The starting design was an antibody Fv that sat across helix, strand and loop surfaces of its target, a bacterial plasmid stabilization system protein. None of the designs here was made or tested, so all structures and binding effects are predictions.

Target sequence: MKVRFLTLAQQELDDAVAWYNEQTTGLGQEFLDELDRVVRRAVTFPMSCPEIEPGVHRCLLARFPYGLIYGVDRETIVVVAVAHLHREPRYWVGRI

Starting design: VH: EVTLKESGPALVKPTQTLTLTCTFSGFLFKSKGLGLGWIRQPPGKALEWLANIRPDDEKFYNPSLKNRLTISKDTSKNQVVLTMTNMDPVDTATYYCARLYENVLMVWGQGTMVTVSS VL: DIQMTQSPSSLSASVGDRVTITCLASEDIDAALAWYQQKPGKAPKLLIHAASFLHSGVPSRFSGSGSGTDYTLTISSLQPEDFATYYCQQSYSYPFTFGGGTKVEIK

Co-folded model of the target and the binder:
Amino acid sequence: MKVRFLTLAQQELDDAVAWYNEQTTGLGQEFLDELDRVVRRAVTFPMSCPEIEPGVHRCLLARFPYGLIYGVDRETIVVVAVAHLHREPRYWVGRI
Amino acid sequence: EVTLKESGPALVKPTQTLTLTCTFSGFLFKSKGLGLGWIRQPPGKALEWLANIRPDDEKFYNPSLKNRLTISKDTSKNQVVLTMTNMDPVDTATYYCARLYENVLMVWGQGTMVTVSS
Amino acid sequence: DIQMTQSPSSLSASVGDRVTITCLASEDIDAALAWYQQKPGKAPKLLIHAASFLHSGVPSRFSGSGSGTDYTLTISSLQPEDFATYYCQQSYSYPFTFGGGTKVEIK
Repeated sequence: MKVRFLTLAQQELDDAVAWYNEQTTGLGQEFLDELDRVVRRAVTFPMSCPEIEPGVHRCLLARFPYGLIYGVDRETIVVVAVAHLHREPRYWVGRI
Repeated sequence: EVTLKESGPALVKPTQTLTLTCTFSGFLFKSKGLGLGWIRQPPGKALEWLANIRPDDEKFYNPSLKNRLTISKDTSKNQVVLTMTNMDPVDTATYYCARLYENVLMVWGQGTMVTVSS
Repeated sequence: DIQMTQSPSSLSASVGDRVTITCLASEDIDAALAWYQQKPGKAPKLLIHAASFLHSGVPSRFSGSGSGTDYTLTISSLQPEDFATYYCQQSYSYPFTFGGGTKVEIK
């Protein structure tokens, strides 16, 4: 399985890392490390995270109030959003 | 250090238009997850959300205030402005500016009291 | 609009007591819930966001829990500086709405 981040999802990831580094030195790296673990889980077990809409899954991070929103397109995990839990539901729907 | 400072009139007459300015410092208003917003609190009563603005100029308004509210920004001046038309004595409240991160009101200004009376 | 119902509206407790405040949403808000503390004459400050995530600098005696429609703020050992009004707020959908507040008085 390959992984592709949509441009807006990558921007959300970068913004989260910057935000957490603003809060505490090194916290952005901790966020990225956990996000990477969640991405690897999605690559290994694409259907293990709850399906929140047809063809769209959400894996929650344990230590951060974020979810990885992704779909599967052929043999690619397409990351649609790196979504904070306080964001409006389905704010990313226009990206697909 | 992030700071937010509300400014505007302390007294407004009924029917007049209120204009409040929030001057912020300590951050750039560019990151997609950020927002700036306004919340009010009538004396002795609960908080009420009014409006948000994002760096890309996306705006959100409390529909209970219909089309009385306008939010705008001037990033060159580090300012966000709230305009509220047709003021009434029931609009008497402390008005707060706040910085949002991902829709969470992370940092609040100290607030400014606005009294609406003849 | 999502209505937030907070209970109790007020309470009195002694220093060292465990205090629990509840917040009910009129529909599922998927943990998009924050708690704020407001002391008299001061602006609110964030305590907890995403239902259970403690904001930086907030004492560990504060905790949050809940899911769906039912949420709880707990102060494990009440301190004199915890005299304040507490508000919950949802950001699941616009308009953002607050609970009516819970005033905590220390005996």

Numbering runs sequentially along each chain. Heavy-chain Leu34 and Tyr101 lay against target Trp19, while the rest of CDR-H3 reached the target stretch from His84 to Glu88. The light chain also met that stretch, covered target Arg63 to Pro65 with CDR-L2, and touched target Arg58 with CDR-L1.

## Light-chain A31L

The first edit enlarged Ala31 in CDR-L1, which only grazed target His86. Predicted affinity increased over the start, and this design became the incumbent, the one to beat.

Leucine brushed target Leu60 and Leu85 as well as His86, and probably suited that hydrophobic patch better. Elsewhere, heavy-chain Arg99 lost its salt bridge to target Glu22, and heavy-chain Met106 came away from target Trp19.

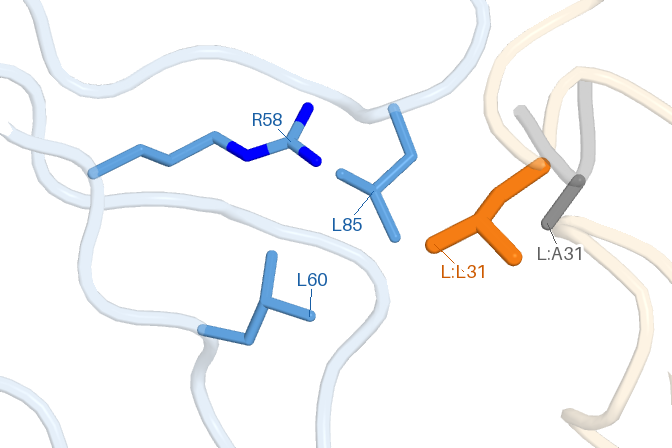
Light-chain A31L, with the old side chain in gray, the new one in orange, and target Arg58, Leu60 and Leu85 in blue. Here and below, any dashes link polar atoms that lie close in one sampled model; the text follows the consensus of the predictions, so the two can differ.

## Light-chain Y94R

In the incumbent, Tyr94 of CDR-L3 made only glancing contact with target Glu88. With arginine there, computed binding went up, and the edit was carried forward.

Arg94 formed a salt bridge with Glu88. That charge pairing likely explained the gain, which came even though heavy-chain Asn103 stopped packing against target His86.

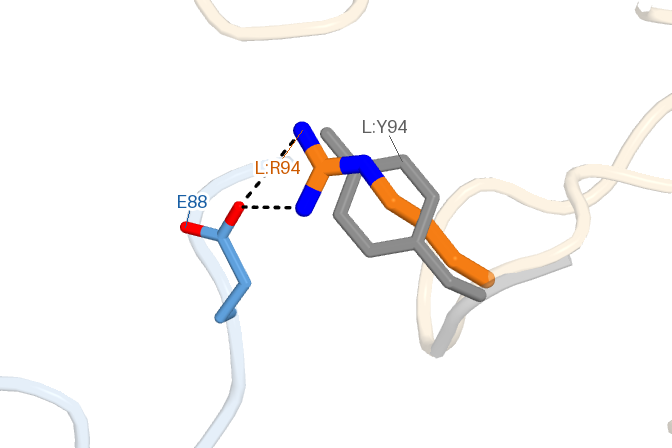
Light-chain Y94R beside target Glu88.

## Light-chain S91D

Ser91 in CDR-L3, which hydrogen-bonded to target His86, became aspartate. The edit was predicted to be damaging and was dropped.

Aspartate kept the hydrogen bond and added packing against His86, so the contacts did not explain the loss. Partly burying a charge may have cost more than it returned.

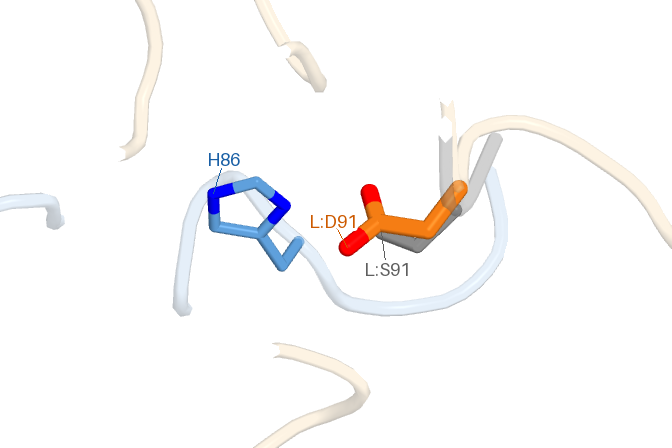
Light-chain S91D beside target His86.

## Light-chain L33Y

This design put tyrosine in place of Leu33, a CDR-L1 residue that scarcely reached target His86. Predicted affinity decreased sharply, and the incumbent stood.

Tyrosine's contact was just as faint, although light-chain His49 gained a hydrogen bond to target His86. The contacts offered no clear cause, but some part of the new side chain may have fitted its surroundings poorly.

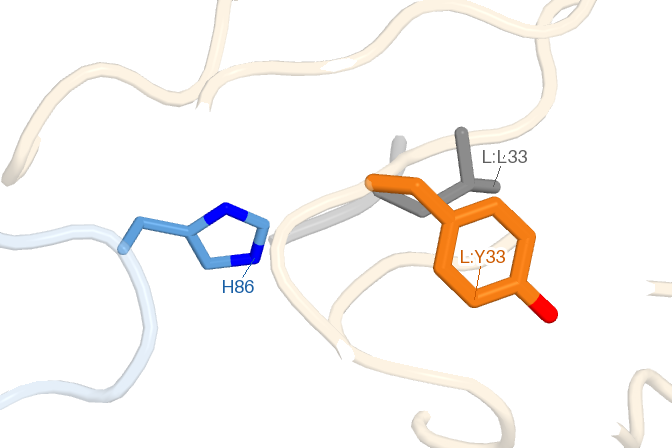
Light-chain L33Y with target His86.

## Light-chain D30E

Asp30 in CDR-L1 formed a salt bridge with target Arg58, and glutamate put the same charge on a longer side chain. Computed binding went down, so aspartate stayed.

Glu30 found no lasting partner, and light-chain Phe53 lost contact with target Ala62, though heavy-chain Arg99 and Met106 regained their starting contacts. The pairing with Arg58 apparently depended on length as well as charge.

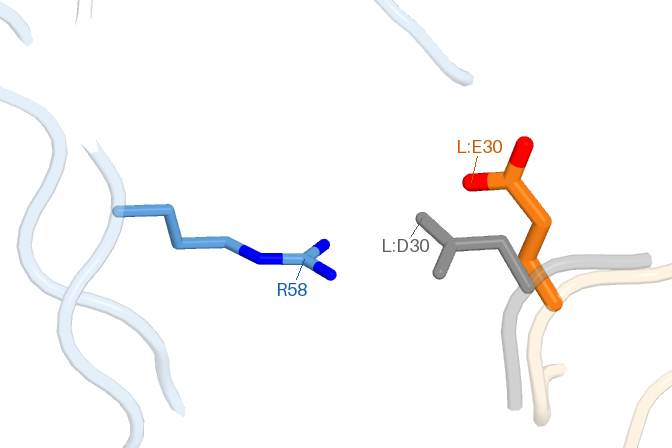
Light-chain D30E with target Arg58.

## Light-chain D30Y

The same Asp30, still paired with target Arg58 in the incumbent, was next changed to tyrosine. This was predicted to be severely damaging and was not kept.

Tyrosine made no consistent target contact. Light-chain Ala32 settled against target His86, while heavy-chain Glu102 lost its packing with target Arg87. Both replacements at this position broke the salt bridge, and tyrosine may have fared worse because it also removed the negative charge.

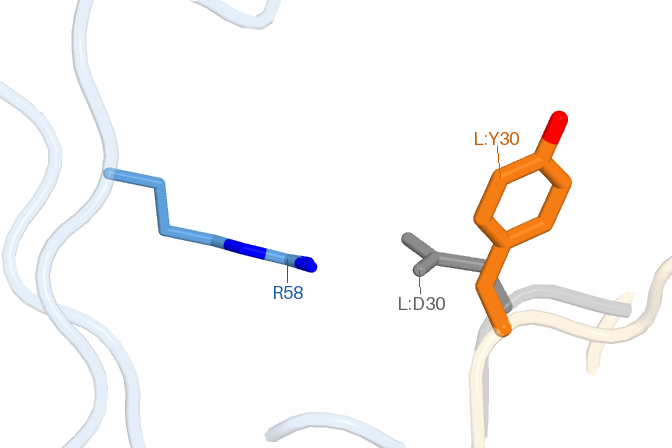
Light-chain D30Y with target Arg58.

## Heavy-chain E102K

Glu102 in CDR-H3 rested against target His84 and Arg87, forming a salt bridge with the latter. When lysine reversed its charge, computed binding went down steeply, and the edit was discarded.

Lysine packed against the same residues but placed a positive charge close to Arg87. Repulsion was the likely problem.

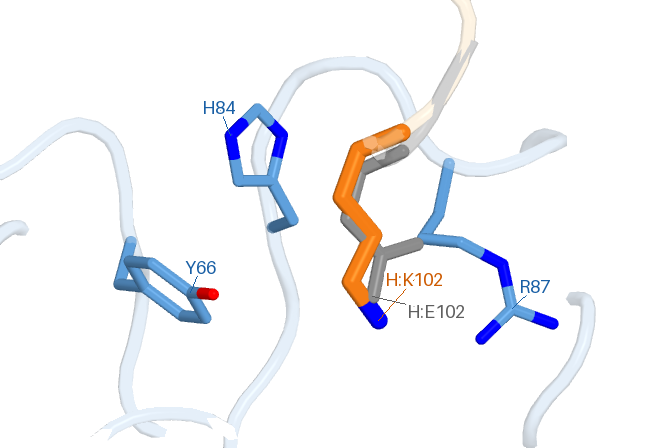
Heavy-chain E102K among target Tyr66, His84 and Arg87.

## Light-chain H49N

Asparagine replaced His49, a framework residue that lay against target Pro65. The swap was predicted to be tolerated, but with no clear gain the incumbent remained.

Asn49 only skimmed target Pro65 and His86, which suggested that the histidine's closer packing contributed little.

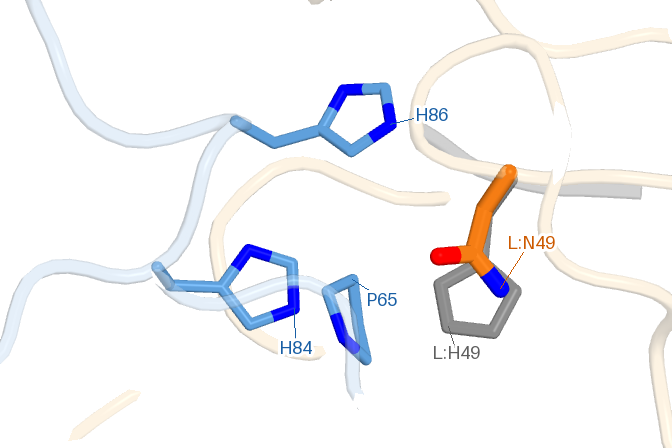
Light-chain H49N with target Pro65, His84 and His86.

## Heavy-chain V104N

Val104 in CDR-H3 leaned on target His86 and was exchanged for asparagine. Predicted affinity decreased, and valine was retained.

Asparagine still packed there, and light-chain Ala32 joined it, so lost contact was not the explanation. A nonpolar side chain may have suited this spot better than an amide, which needs hydrogen-bond partners once shielded from water.

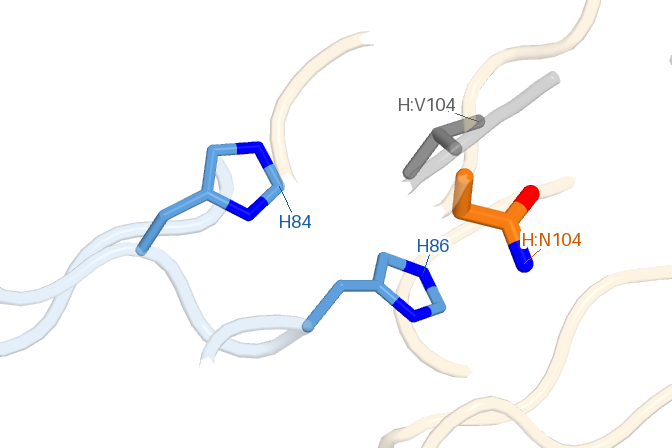
Heavy-chain V104N with target His84 and His86.

## Light-chain L33F

Leu33 in CDR-L1, with its marginal contact to target His86, now became phenylalanine. The edit was predicted to be advantageous and joined A31L and Y94R in the incumbent.

Phe33 also barely reached His86, so any benefit was probably indirect, perhaps firmer packing beneath the light-chain loops. Since tyrosine differs only by a hydroxyl, that group looked a likelier cause of the L33Y result than the ring did.

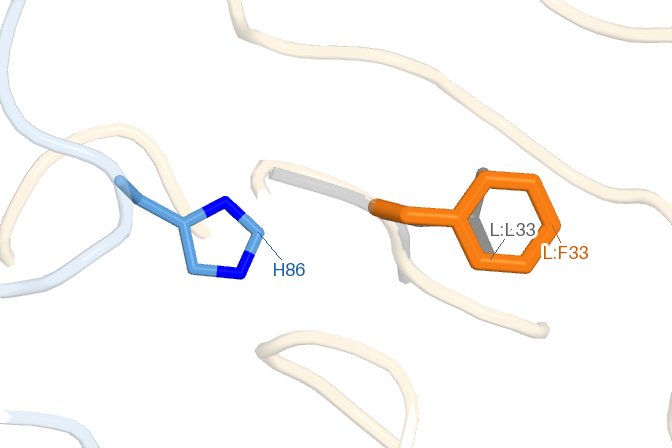
Light-chain L33F with target His86.

## Heavy-chain N103Y

Asn103 in CDR-H3 hydrogen-bonded to both the backbone of target His86 and target Glu88. Replacing it with tyrosine brought a large decrease in predicted affinity, and the incumbent held.

Tyrosine bonded to Glu88 and packed against it, but gave up the backbone bond. Heavy-chain Arg54 and light-chain Arg94 both lost their salt bridges to target Glu88, and Arg54 sat near the like charge of target Arg87. The bulky ring seemed to disrupt a whole polar network, which new heavy-chain contacts with target Glu22 and His84 did not offset.

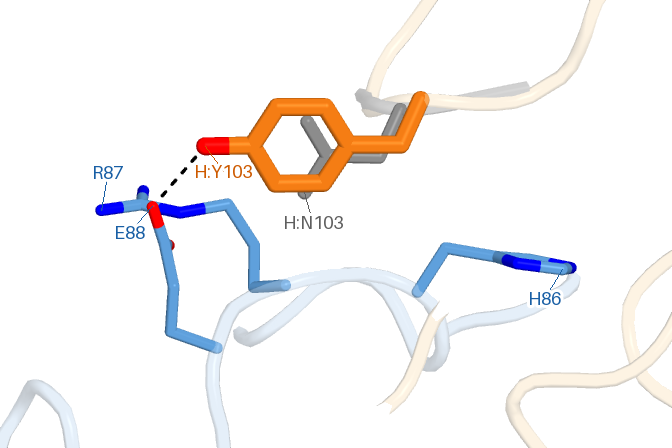
Heavy-chain N103Y with target His86, Arg87 and Glu88.

## Heavy-chain R54K

Lysine took the place of Arg54 in CDR-H2, a salt-bridge partner of target Glu88. Computed binding was essentially unchanged, and arginine stayed.

Lys54 had no stable contact with the target. This bridge appeared dispensable, possibly because light-chain Arg94 already paired with the same glutamate.

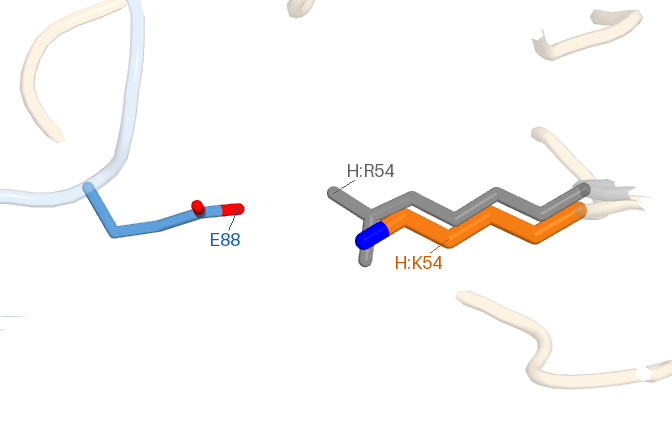
Heavy-chain R54K with target Glu88.

## Heavy-chain Y101F

Tyr101 in CDR-H3 packed against target Trp19 and hydrogen-bonded to target Tyr66. Removing its hydroxyl was predicted to be damaging, so the edit was left behind.

Phenylalanine lay against target Trp19, Tyr66 and His84 without the hydrogen bond. Heavy-chain Ser31 and Arg99 gained polar contacts with target Asp15 and Glu22, respectively, while heavy-chain Arg54 came near target Arg87. The missing bond, perhaps together with that repulsion, probably outweighed the additions.

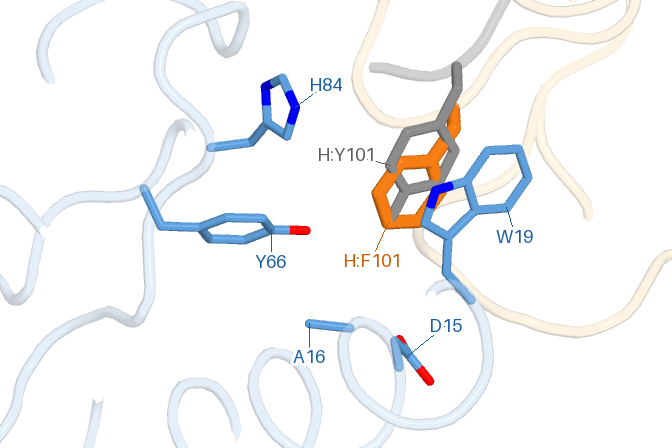
Heavy-chain Y101F among target Asp15, Ala16, Trp19, Tyr66 and His84.

## Heavy-chain E102Q

This edit neutralized Glu102, which packed against target His84 and Arg87 and paired with the arginine's charge. Predicted affinity held about level, and the incumbent was unchanged.

Glutamine preserved the packing without the salt bridge. Read alongside E102K, this suggested that avoiding a positive charge here mattered more than supplying a negative one.

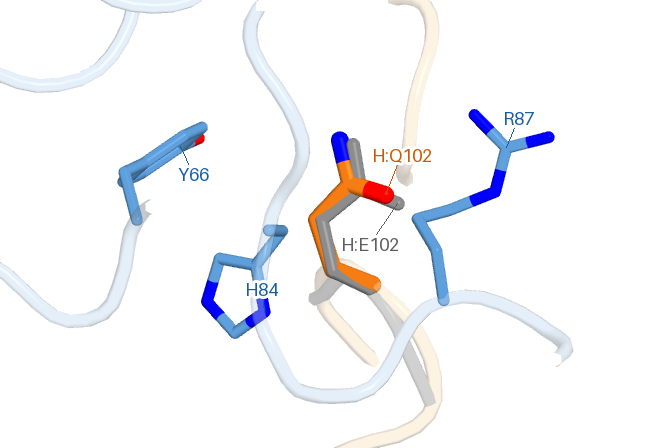
Heavy-chain E102Q among target Tyr66, His84 and Arg87.

## Light-chain R94H

Arg94 in CDR-L3, salt-bridged to target Glu88, was changed to histidine. Computed binding went down, and arginine kept its place.

Histidine hardly touched Glu88, much like the earlier tyrosine. Being shorter than arginine and mostly uncharged at neutral pH, it likely lacked both the reach and the attraction.

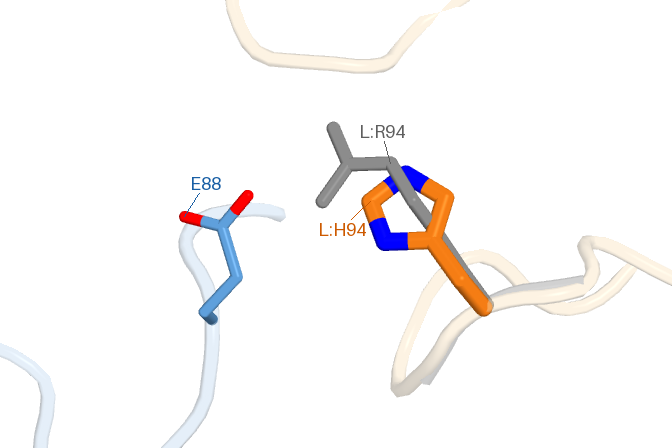
Light-chain R94H beside target Glu88.

## Light-chain F53L

Phe53 in CDR-L2 spread across target Ala62, Arg63, Phe64 and Pro65. Leucine in its place was predicted to be tolerated, though it did not displace the incumbent.

Leu53 kept all those contacts except Ala62. A smaller hydrophobic side chain seemed enough to cover this loop.

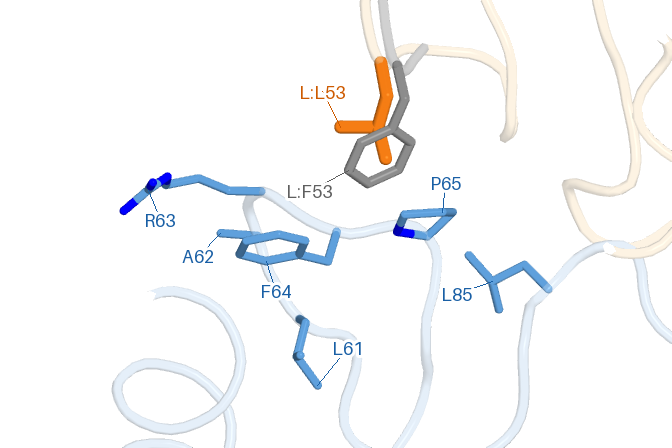
Light-chain F53L with target Leu61, Ala62, Arg63, Phe64, Pro65 and Leu85.

## What the predictions favor

The best design overall carried light-chain A31L, L33F and Y94R. Its predicted binding was far better than that of the start, and its interface was modelled with confidence.

Final design: VH: EVTLKESGPALVKPTQTLTLTCTFSGFLFKSKGLGLGWIRQPPGKALEWLANIRPDDEKFYNPSLKNRLTISKDTSKNQVVLTMTNMDPVDTATYYCARLYENVLMVWGQGTMVTVSS VL: DIQMTQSPSSLSASVGDRVTITCLASEDIDLAFAWYQQKPGKAPKLLIHAASFLHSGVPSRFSGSGSGTDYTLTISSLQPEDFATYYCQQSYSRPFTFGGGTKVEIK

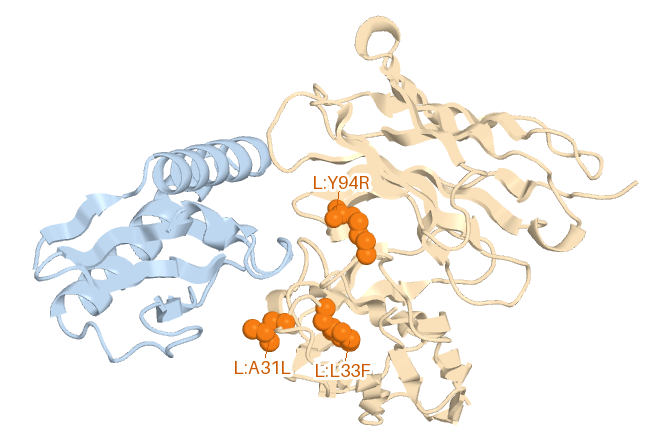
The final complex, with the target in pale blue, the binder in pale orange and the side chains that differ from the start as orange spheres.

The predictions favor a binder built around the target loop from His86 to Glu88. That means compact, neutral hydrogen-bonding residues at heavy-chain 103 and light-chain 91, a nonpolar valine at heavy-chain 104, and arginine at light-chain 94 to meet target Glu88. Beyond that loop, they favor tyrosine at heavy-chain 101 for target Trp19 and Tyr66, and aspartate at light-chain 30 for target Arg58.

Hydrophobic support comes from the light chain, with leucine at 31, phenylalanine at 33 and either at 53. There is some latitude at light-chain 49 and heavy-chain 54 and 102. The predictions weigh most heavily against a positive charge at heavy-chain 102, beside target Arg87, and against tyrosine at heavy-chain 103 or light-chain 30 or 33.